The target is the DUF6894 domain-containing protein from Methylobacterium nodulans.

Target sequence: MTDHIGRPFRAGPVMRTVGSSVAQRFYFDLTDGFTTIRDNEGVEAEDLADAVKQAEAALEEMRAAGELADFEEGWRLVIRTGADANLATIPIV

Starting nanobody, numbered sequentially along the chain: QVQLVESGGGLVQPGGSLRLSCAASGIISNIKIYGWYRQAPGKQRELVARSLINGSTKYADSVKGRFTISRDNDKSTVYLQMNSLKPEDTAVYYCNILHFESARGGLRFSWGQGTQVTVSS

Folding the sequences together gives this model.
Amino acid sequence: MTDHIGRPFRAGPVMRTVGSSVAQRFYFDLTDGFTTIRDNEGVEAEDLADAVKQAEAALEEMRAAGELADFEEGWRLVIRTGADANLATIPIV
Amino acid sequence: QVQLVESGGGLVQPGGSLRLSCAASGIISNIKIYGWYRQAPGKQRELVARSLINGSTKYADSVKGRFTISRDNDKSTVYLQMNSLKPEDTAVYYCNILHFESARGGLRFSWGQGTQVTVSS
Repeated sequence: MTDHIGRPFRAGPVMRTVGSSVAQRFYFDLTDGFTTIRDNEGVEAEDLADAVKQAEAALEEMRAAGELADFEEGWRLVIRTGADANLATIPIV
Repeated sequence: QVQLVESGGGLVQPGGSLRLSCAASGIISNIKIYGWYRQAPGKQRELVARSLINGSTKYADSVKGRFTISRDNDKSTVYLQMNSLKPEDTAVYYCNILHFESARGGLRFSWGQGTQVTVSS
């Protein structure tokens, strides 16, 4: 896919980006507000919306398998990048 | 990536004790919750005990005071000490873990193959 920003005449500054977008790494911390279990590995996603979709799909699979039945209310996933800012919160229950 | 091996099941008389072990291998730093579940013939799988990585625990009402979950931090092994066993404790016991992976939203439960516990006269 060619550059949606500009190209192919190869003039001026070198284009550094190839493809449609650069994947970002998002982290999914598990918390009940008092205990936070940090995700140290993360997942590549296109953007925040994609990261949310991935998390929701994983939770739905676990819910369908009955694997979430034993979590108390208040448990949730918190999505962040490498910074500590909370970008999205998805309830587990 | 993570593999779980349960052991320690067997046949025991009512009132007896067993200690189940679950050894986890693979990416240890990503394992956040350990759990023991059981499934008796014809019944739904149910939580027996779980332990968060911070040490917080939860038990099914039917096993409180009789069963104890613990971990050996050095060996990535979780245990279930089962005392005062009753016939209704007869089931296949499974350990599981919740861990973070680099795919599919970062969360995954992984399950062991199970170990049979039979409490009978």

None of these binders was made or tested, so all structures and binding effects are predictions.

## R50K+S102A

R50K+S102A is predicted to be harmless, with no real gain. In the binder's CDR2, Arg50 hydrogen-bonds to the target's Asp70 backbone and forms a salt bridge with Glu72, whereas lysine pairs with Asp70. In CDR3, Ala102 rests against target Glu41, which serine only grazes. Only improvements are carried forward, so the starting design remains the baseline.

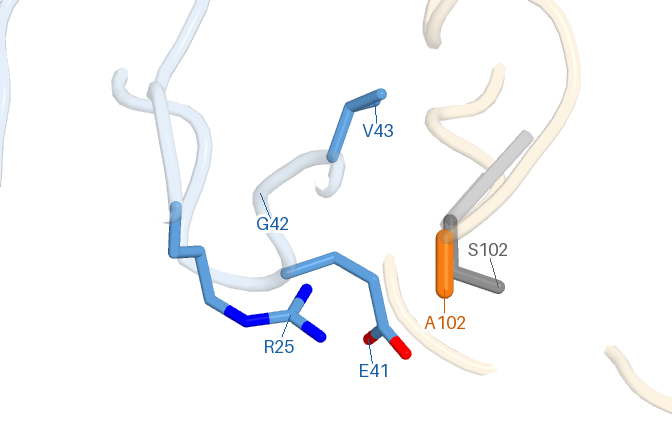
S102A near Glu41, Gly42 and Val43, with the old side chain gray, the new one orange and target residues blue. These views use one predicted model apiece and draw its polar contacts as dashes; some don't hold up in repeat predictions, and the text doesn't count them.

## S102Y

S102Y is predicted to bind worse. The ring lies against target Glu41, Gly42 and Val43, all of which serine hardly reaches. The added contact brings no benefit, perhaps because this part of CDR3 has little room for bulk.

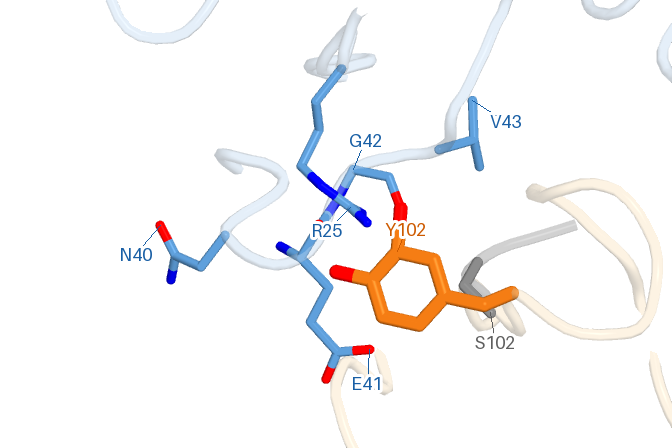
S102Y beside target Glu41, Gly42 and Val43.

## F109E

F109E is predicted to be very harmful. Phe109 in CDR3 sits against target Met62, Glu67 and Phe71, and with glutamate there is no reliable model of the complex. A negative charge probably suits neither the hydrophobic side chains nor the acidic Glu67.

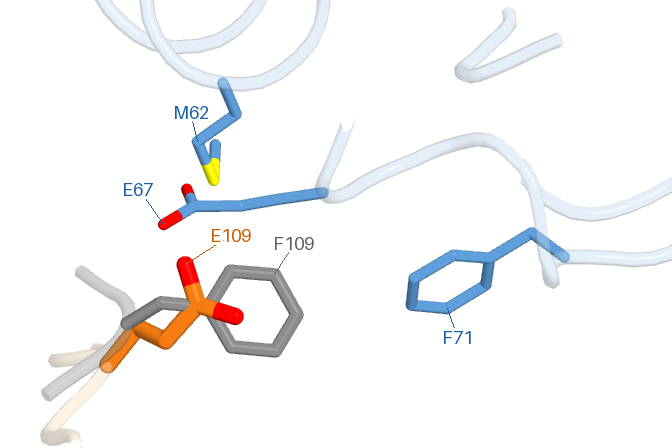
F109E overlaid on the baseline pose, with target Met62, Glu67 and Phe71.

## N54S+L98N

With N54S+L98N, the nanobody is predicted to bind far worse. In the baseline, Asn54 of CDR2 hydrogen-bonds to target Thr35, and Leu98 of CDR3 brushes target Leu30, Met62 and Phe71. The variant cannot be placed with confidence. A polar amide in those greasy surroundings is a plausible cause, but either change could be responsible.

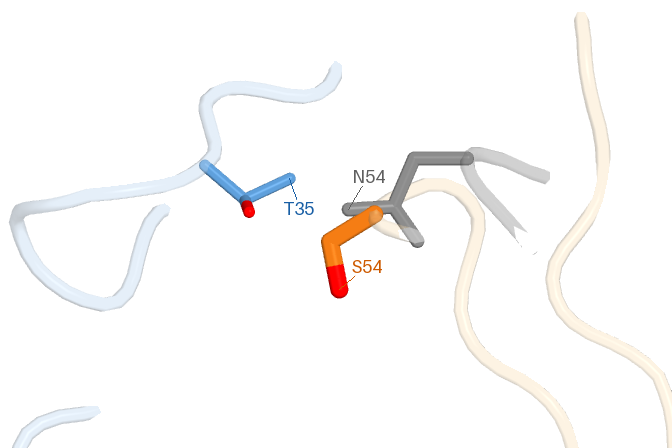
N54S overlaid on the baseline pose, with target Thr35.

## K32R

K32R, in CDR1, is predicted to be harmless. Arginine keeps lysine's contact with target Ile37 and trades a hydrogen bond to the Arg38 backbone for a salt bridge with Asp39. Hydrogen bonds elsewhere come and go, apparently balancing out, and the baseline keeps Lys32.

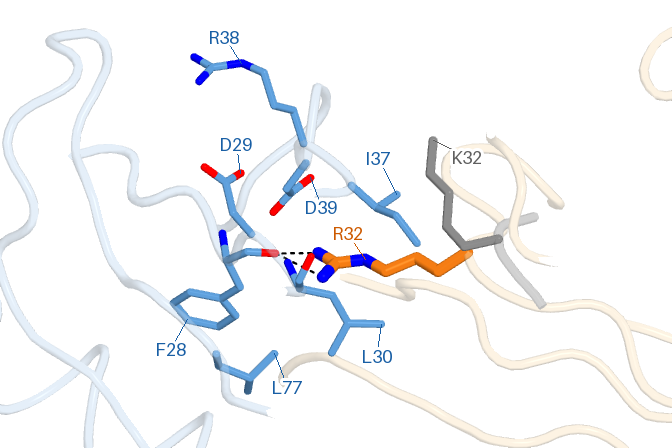
K32R with target Ile37, Arg38 and Asp39.

## L107P

L107P is predicted to be helpful and enters the baseline. Leu107 in CDR3 contacts target Met62 and Leu77, and proline holds on to these while also reaching Leu30. Its ring is hydrophobic and restricts the backbone, so it may steady the loop against this nonpolar patch, outweighing contacts lost elsewhere.

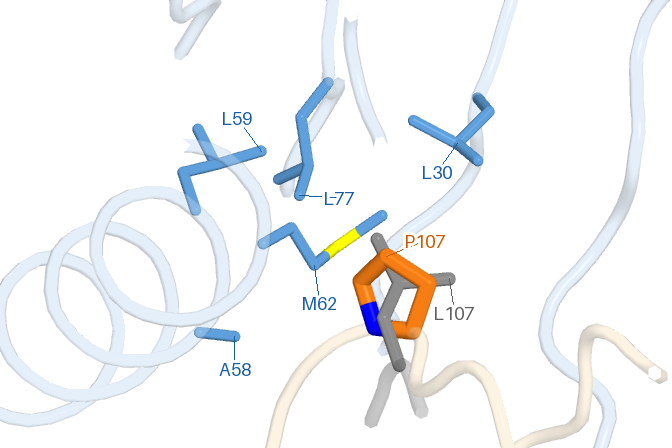
L107P among target Leu30, Met62 and Leu77.

## I33Y

I33Y leaves predicted binding about the same and is not kept. Ile33 in CDR1 touches target Ile37, and tyrosine extends to Phe71 as well. However, the binder's neighboring Lys32 loses its hydrogen bond to the target's Arg38 backbone, which may offset the added packing.

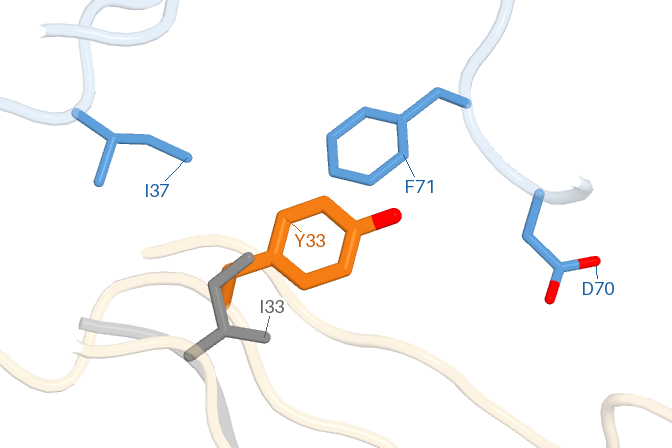
I33Y with target Ile37, Asp70 and Phe71.

## R50L

R50L is predicted to be harmful. Arginine engages the target's Asp70 backbone and Glu72, while leucine finds no lasting contact. The binder's framework Tyr37 also loses its hydrogen bond to target Asp70. Given that the lysine variant is tolerated, this acidic loop seems to favor a positive partner.

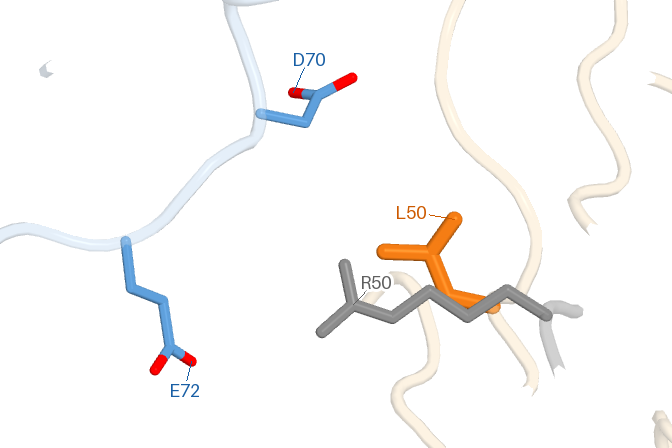
R50L facing target Asp70 and Glu72.

## N30H

N30H is predicted to be harmless. Histidine in this CDR1 position preserves asparagine's hydrogen bond to target Glu41 and adds some packing against it. Either polar side chain appears adequate, and Asn30 stays.

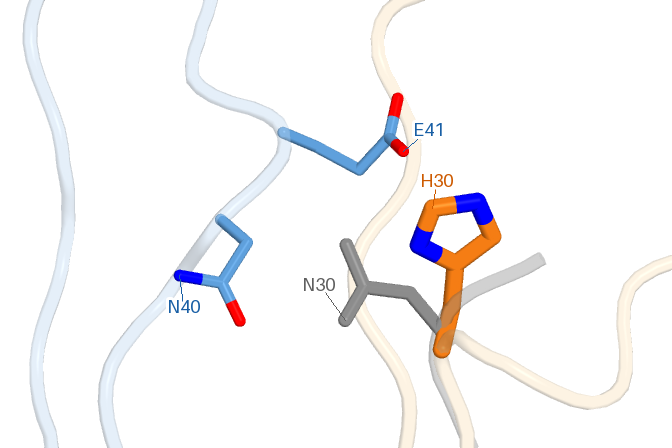
N30H beside target Asn40 and Glu41.

## F100Y

The F100Y variant is predicted to bind better and becomes the baseline. Phe100 in CDR3 already lies against target Phe28 and Asp39. Tyrosine retains that fit, reaches Glu41 and hydrogen-bonds to the Phe28 backbone, while the binder's Ile33 regains contact with target Phe71. The likely advantage is a hydroxyl that finds a partner at no cost to the ring's packing.

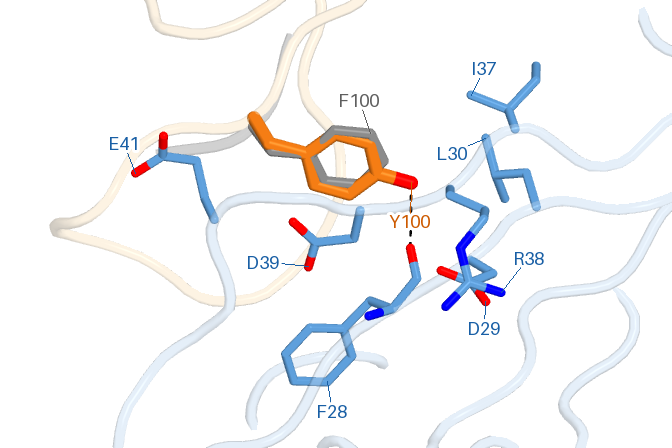
F100Y with target Phe28, Asp39 and Glu41.

## K58D+F109N

K58D+F109N is predicted to be very harmful. Lys58 in CDR2 bonds to the target's Asp70 backbone and pairs with Glu72, and the binder's Phe109 covers the patch around target Met62. Neither replacement holds a stable contact, and the nanobody shifts position. Charge repulsion and lost hydrophobic packing could both contribute.

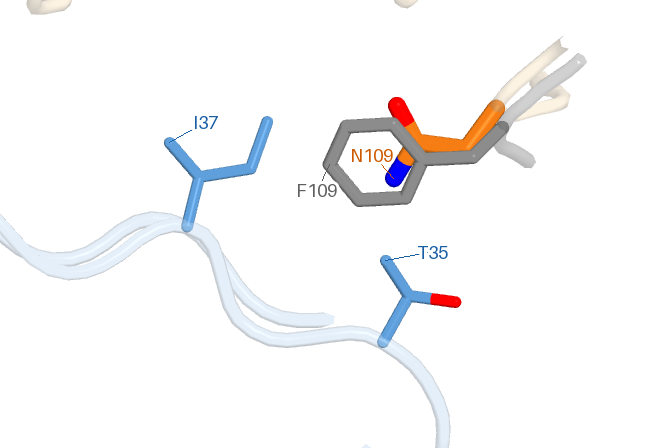
F109N with the baseline binder overlaid on the new pose, near target Thr35 and Ile37.

## E101D+S102G

Together, E101D+S102G are predicted to be helpful, and both join the baseline. These CDR3 positions only skim the target around Glu41, before and after. Elsewhere the binder's Arg104 gains contact with target Ala58, while its Pro107 and Trp111 lose some packing. The contacts do not clearly explain the gain, and neither change can be credited alone.

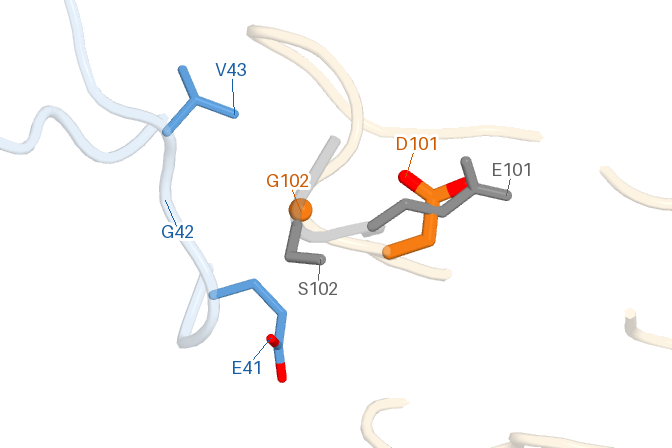
E101D+S102G beside target Glu41, Gly42 and Val43.

## S29F

S29F is predicted to bind much worse. Ser29 in CDR1 grazes target Glu41, and phenylalanine merely grazes Asn40. The differences lie mostly elsewhere: the binder's Lys32 lets go of target Ile37 and Arg38, and CDR2 contacts rearrange. A large ring at the edge may disturb how the whole nanobody sits.

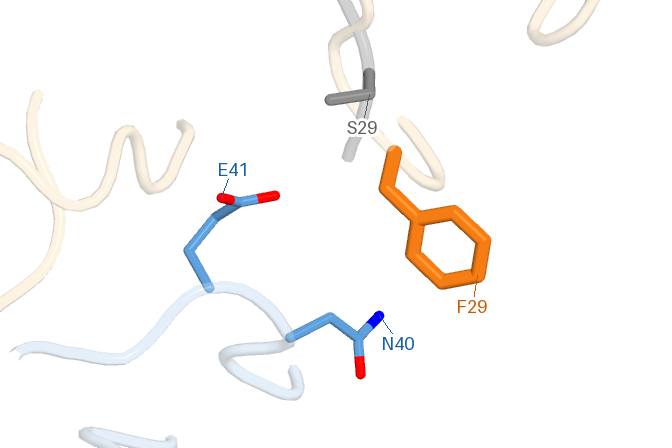
S29F near target Asn40 and Glu41.

## Y100F+G102Y

Y100F+G102Y is predicted to be strongly harmful. Removing the hydroxyl at binder position 100 removes the hydrogen bond to the target's Phe28 backbone. Tyr102 presses on target Glu41 and Val43, while CDR3 loses contacts with target Leu30, Gln54 and Ala58. Both changes run against the earlier single-change results, so both probably contribute.

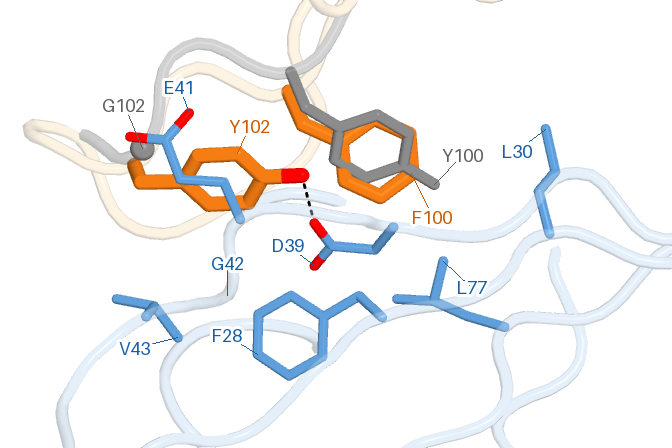
Y100F+G102Y with target Phe28, Asp39, Glu41 and Val43.

## N30L+F109V

Predicted binding is far worse with N30L+F109V. Leucine cannot reproduce Asn30's hydrogen bond to target Glu41. Valine still touches target Glu67 but misses Met62 and Phe71. Being hydrophobic may not be enough at position 109, though the paired change prevents a clean reading.

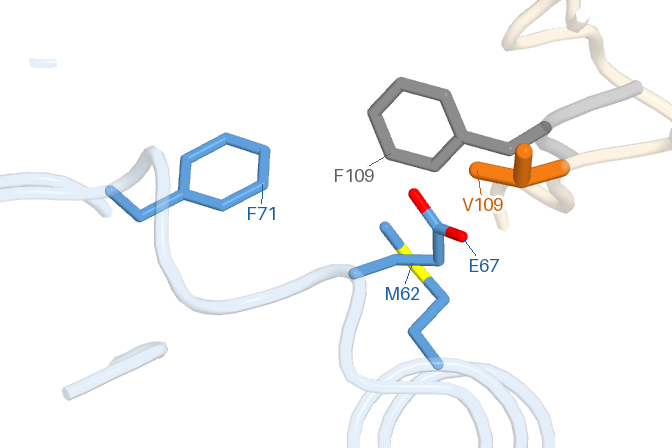
F109V facing target Met62, Glu67 and Phe71.

## L98F

L98F is predicted to be harmful. Leu98 now rests on target Leu30, as does its replacement. Further along CDR3, Pro107 loses target Leu30, Arg104 loses Ala58 and Gly105 loses its hydrogen bond to Gln54. Despite some new contacts, the larger ring seems to unsettle the loop.

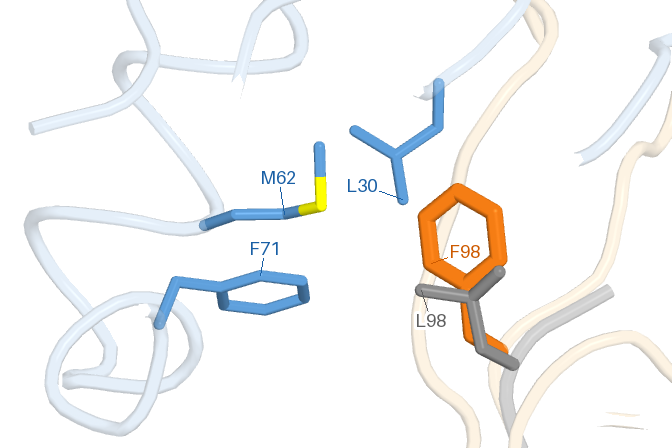
L98F among target Leu30, Met62 and Phe71.

## F109W

The F109W variant is predicted to bind far worse. Tryptophan keeps phenylalanine's contact with target Glu67 but loses Met62 and Phe71, and CDR1 contacts through Lys32 and Ile33 also break. Since both side chains are aromatic, size and shape appear to matter here as well as chemistry.

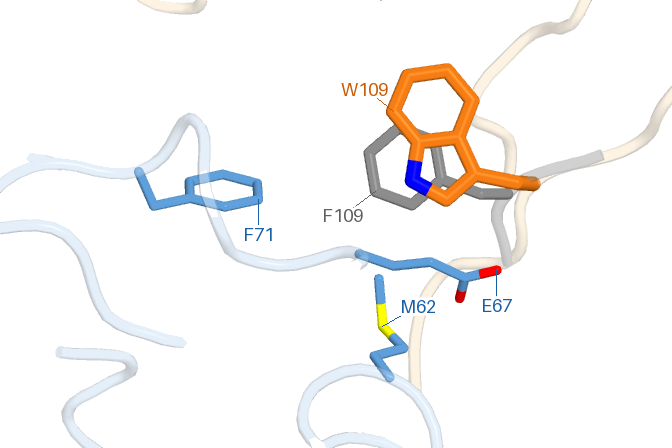
F109W with target Met62, Glu67 and Phe71.

## G106Q

G106Q is predicted to be harmful. Gly106 in CDR3 scarcely meets the target, whereas glutamine contacts its Phe28, Gln54, Ala55 and Ala58. In exchange, the binder's Tyr100, Arg104 and Gly105 give up interactions. Glycine may be what lets the loop nestle against this helix.

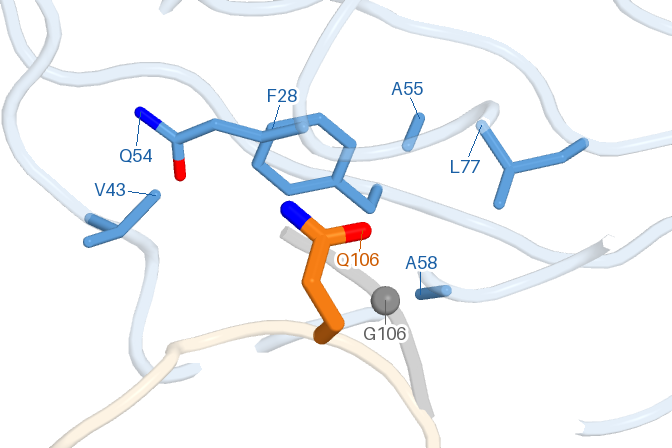
G106Q near target Phe28, Gln54, Ala55 and Ala58.

## G105L

With G105L, the design is predicted to bind worse. Glycine's backbone hydrogen bond to target Gln54 gives way to side-chain packing, and the binder's Arg104 and Pro107 lose target Ala58 and Met62, respectively. Leucine may not accommodate the backbone shape that this stretch of CDR3 needs.

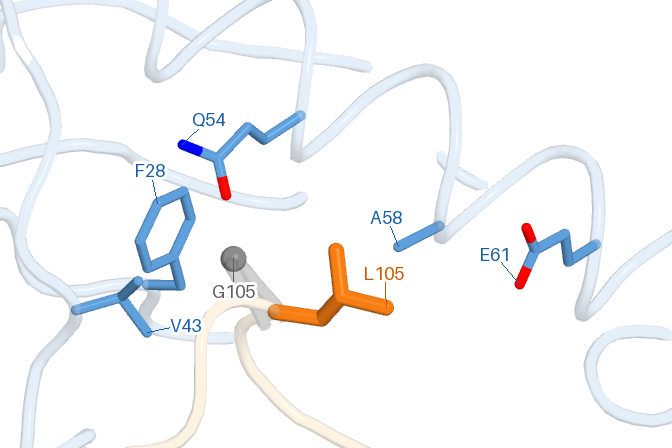
G105L beside target Gln54, Ala58 and Glu61.

## What the predictions favor

The best design carries F100Y+E101D+S102G+L107P, all in CDR3. It is predicted to bind far better than the starting nanobody, with a confidently modelled interface.

Final sequence: QVQLVESGGGLVQPGGSLRLSCAASGIISNIKIYGWYRQAPGKQRELVARSLINGSTKYADSVKGRFTISRDNDKSTVYLQMNSLKPEDTAVYYCNILHYDGARGGPRFSWGQGTQVTVSS

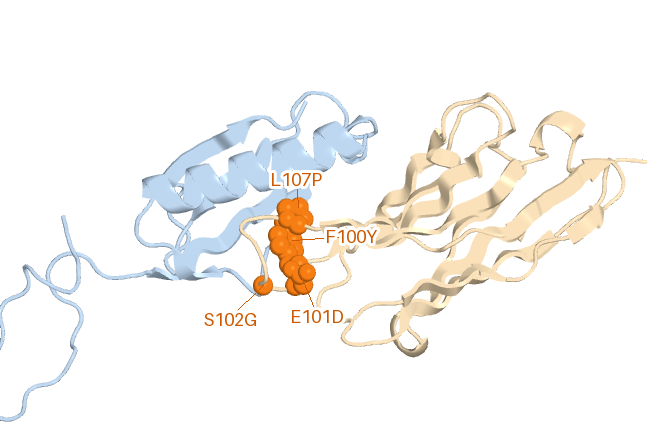
The final complex, with the target pale blue, the binder pale orange and side chains that differ from the start as orange spheres.

The predictions favor closely fitted hydrophobic side chains over the target's Leu30, Met62 and Phe71, supplied by the binder's Leu98, Pro107 and especially Phe109. Position 100 does best with tyrosine, which combines ring packing with a hydrogen bond to the target's Phe28 backbone.

Around that center, the models favor positive charges facing acidic residues: binder Arg50 and Lys58 at the target's Asp70 and Glu72, and Arg104 at its Glu61. In CDR1, they accept asparagine or histidine at 30 and lysine or arginine at 32.

They also favor a small residue at binder position 102 and glycine at 105 and 106. The changes to avoid are replacing Phe109, removing the charge at 50, and adding bulk at 29, 98, 102, 105 or 106, where new contacts often come at the expense of existing ones.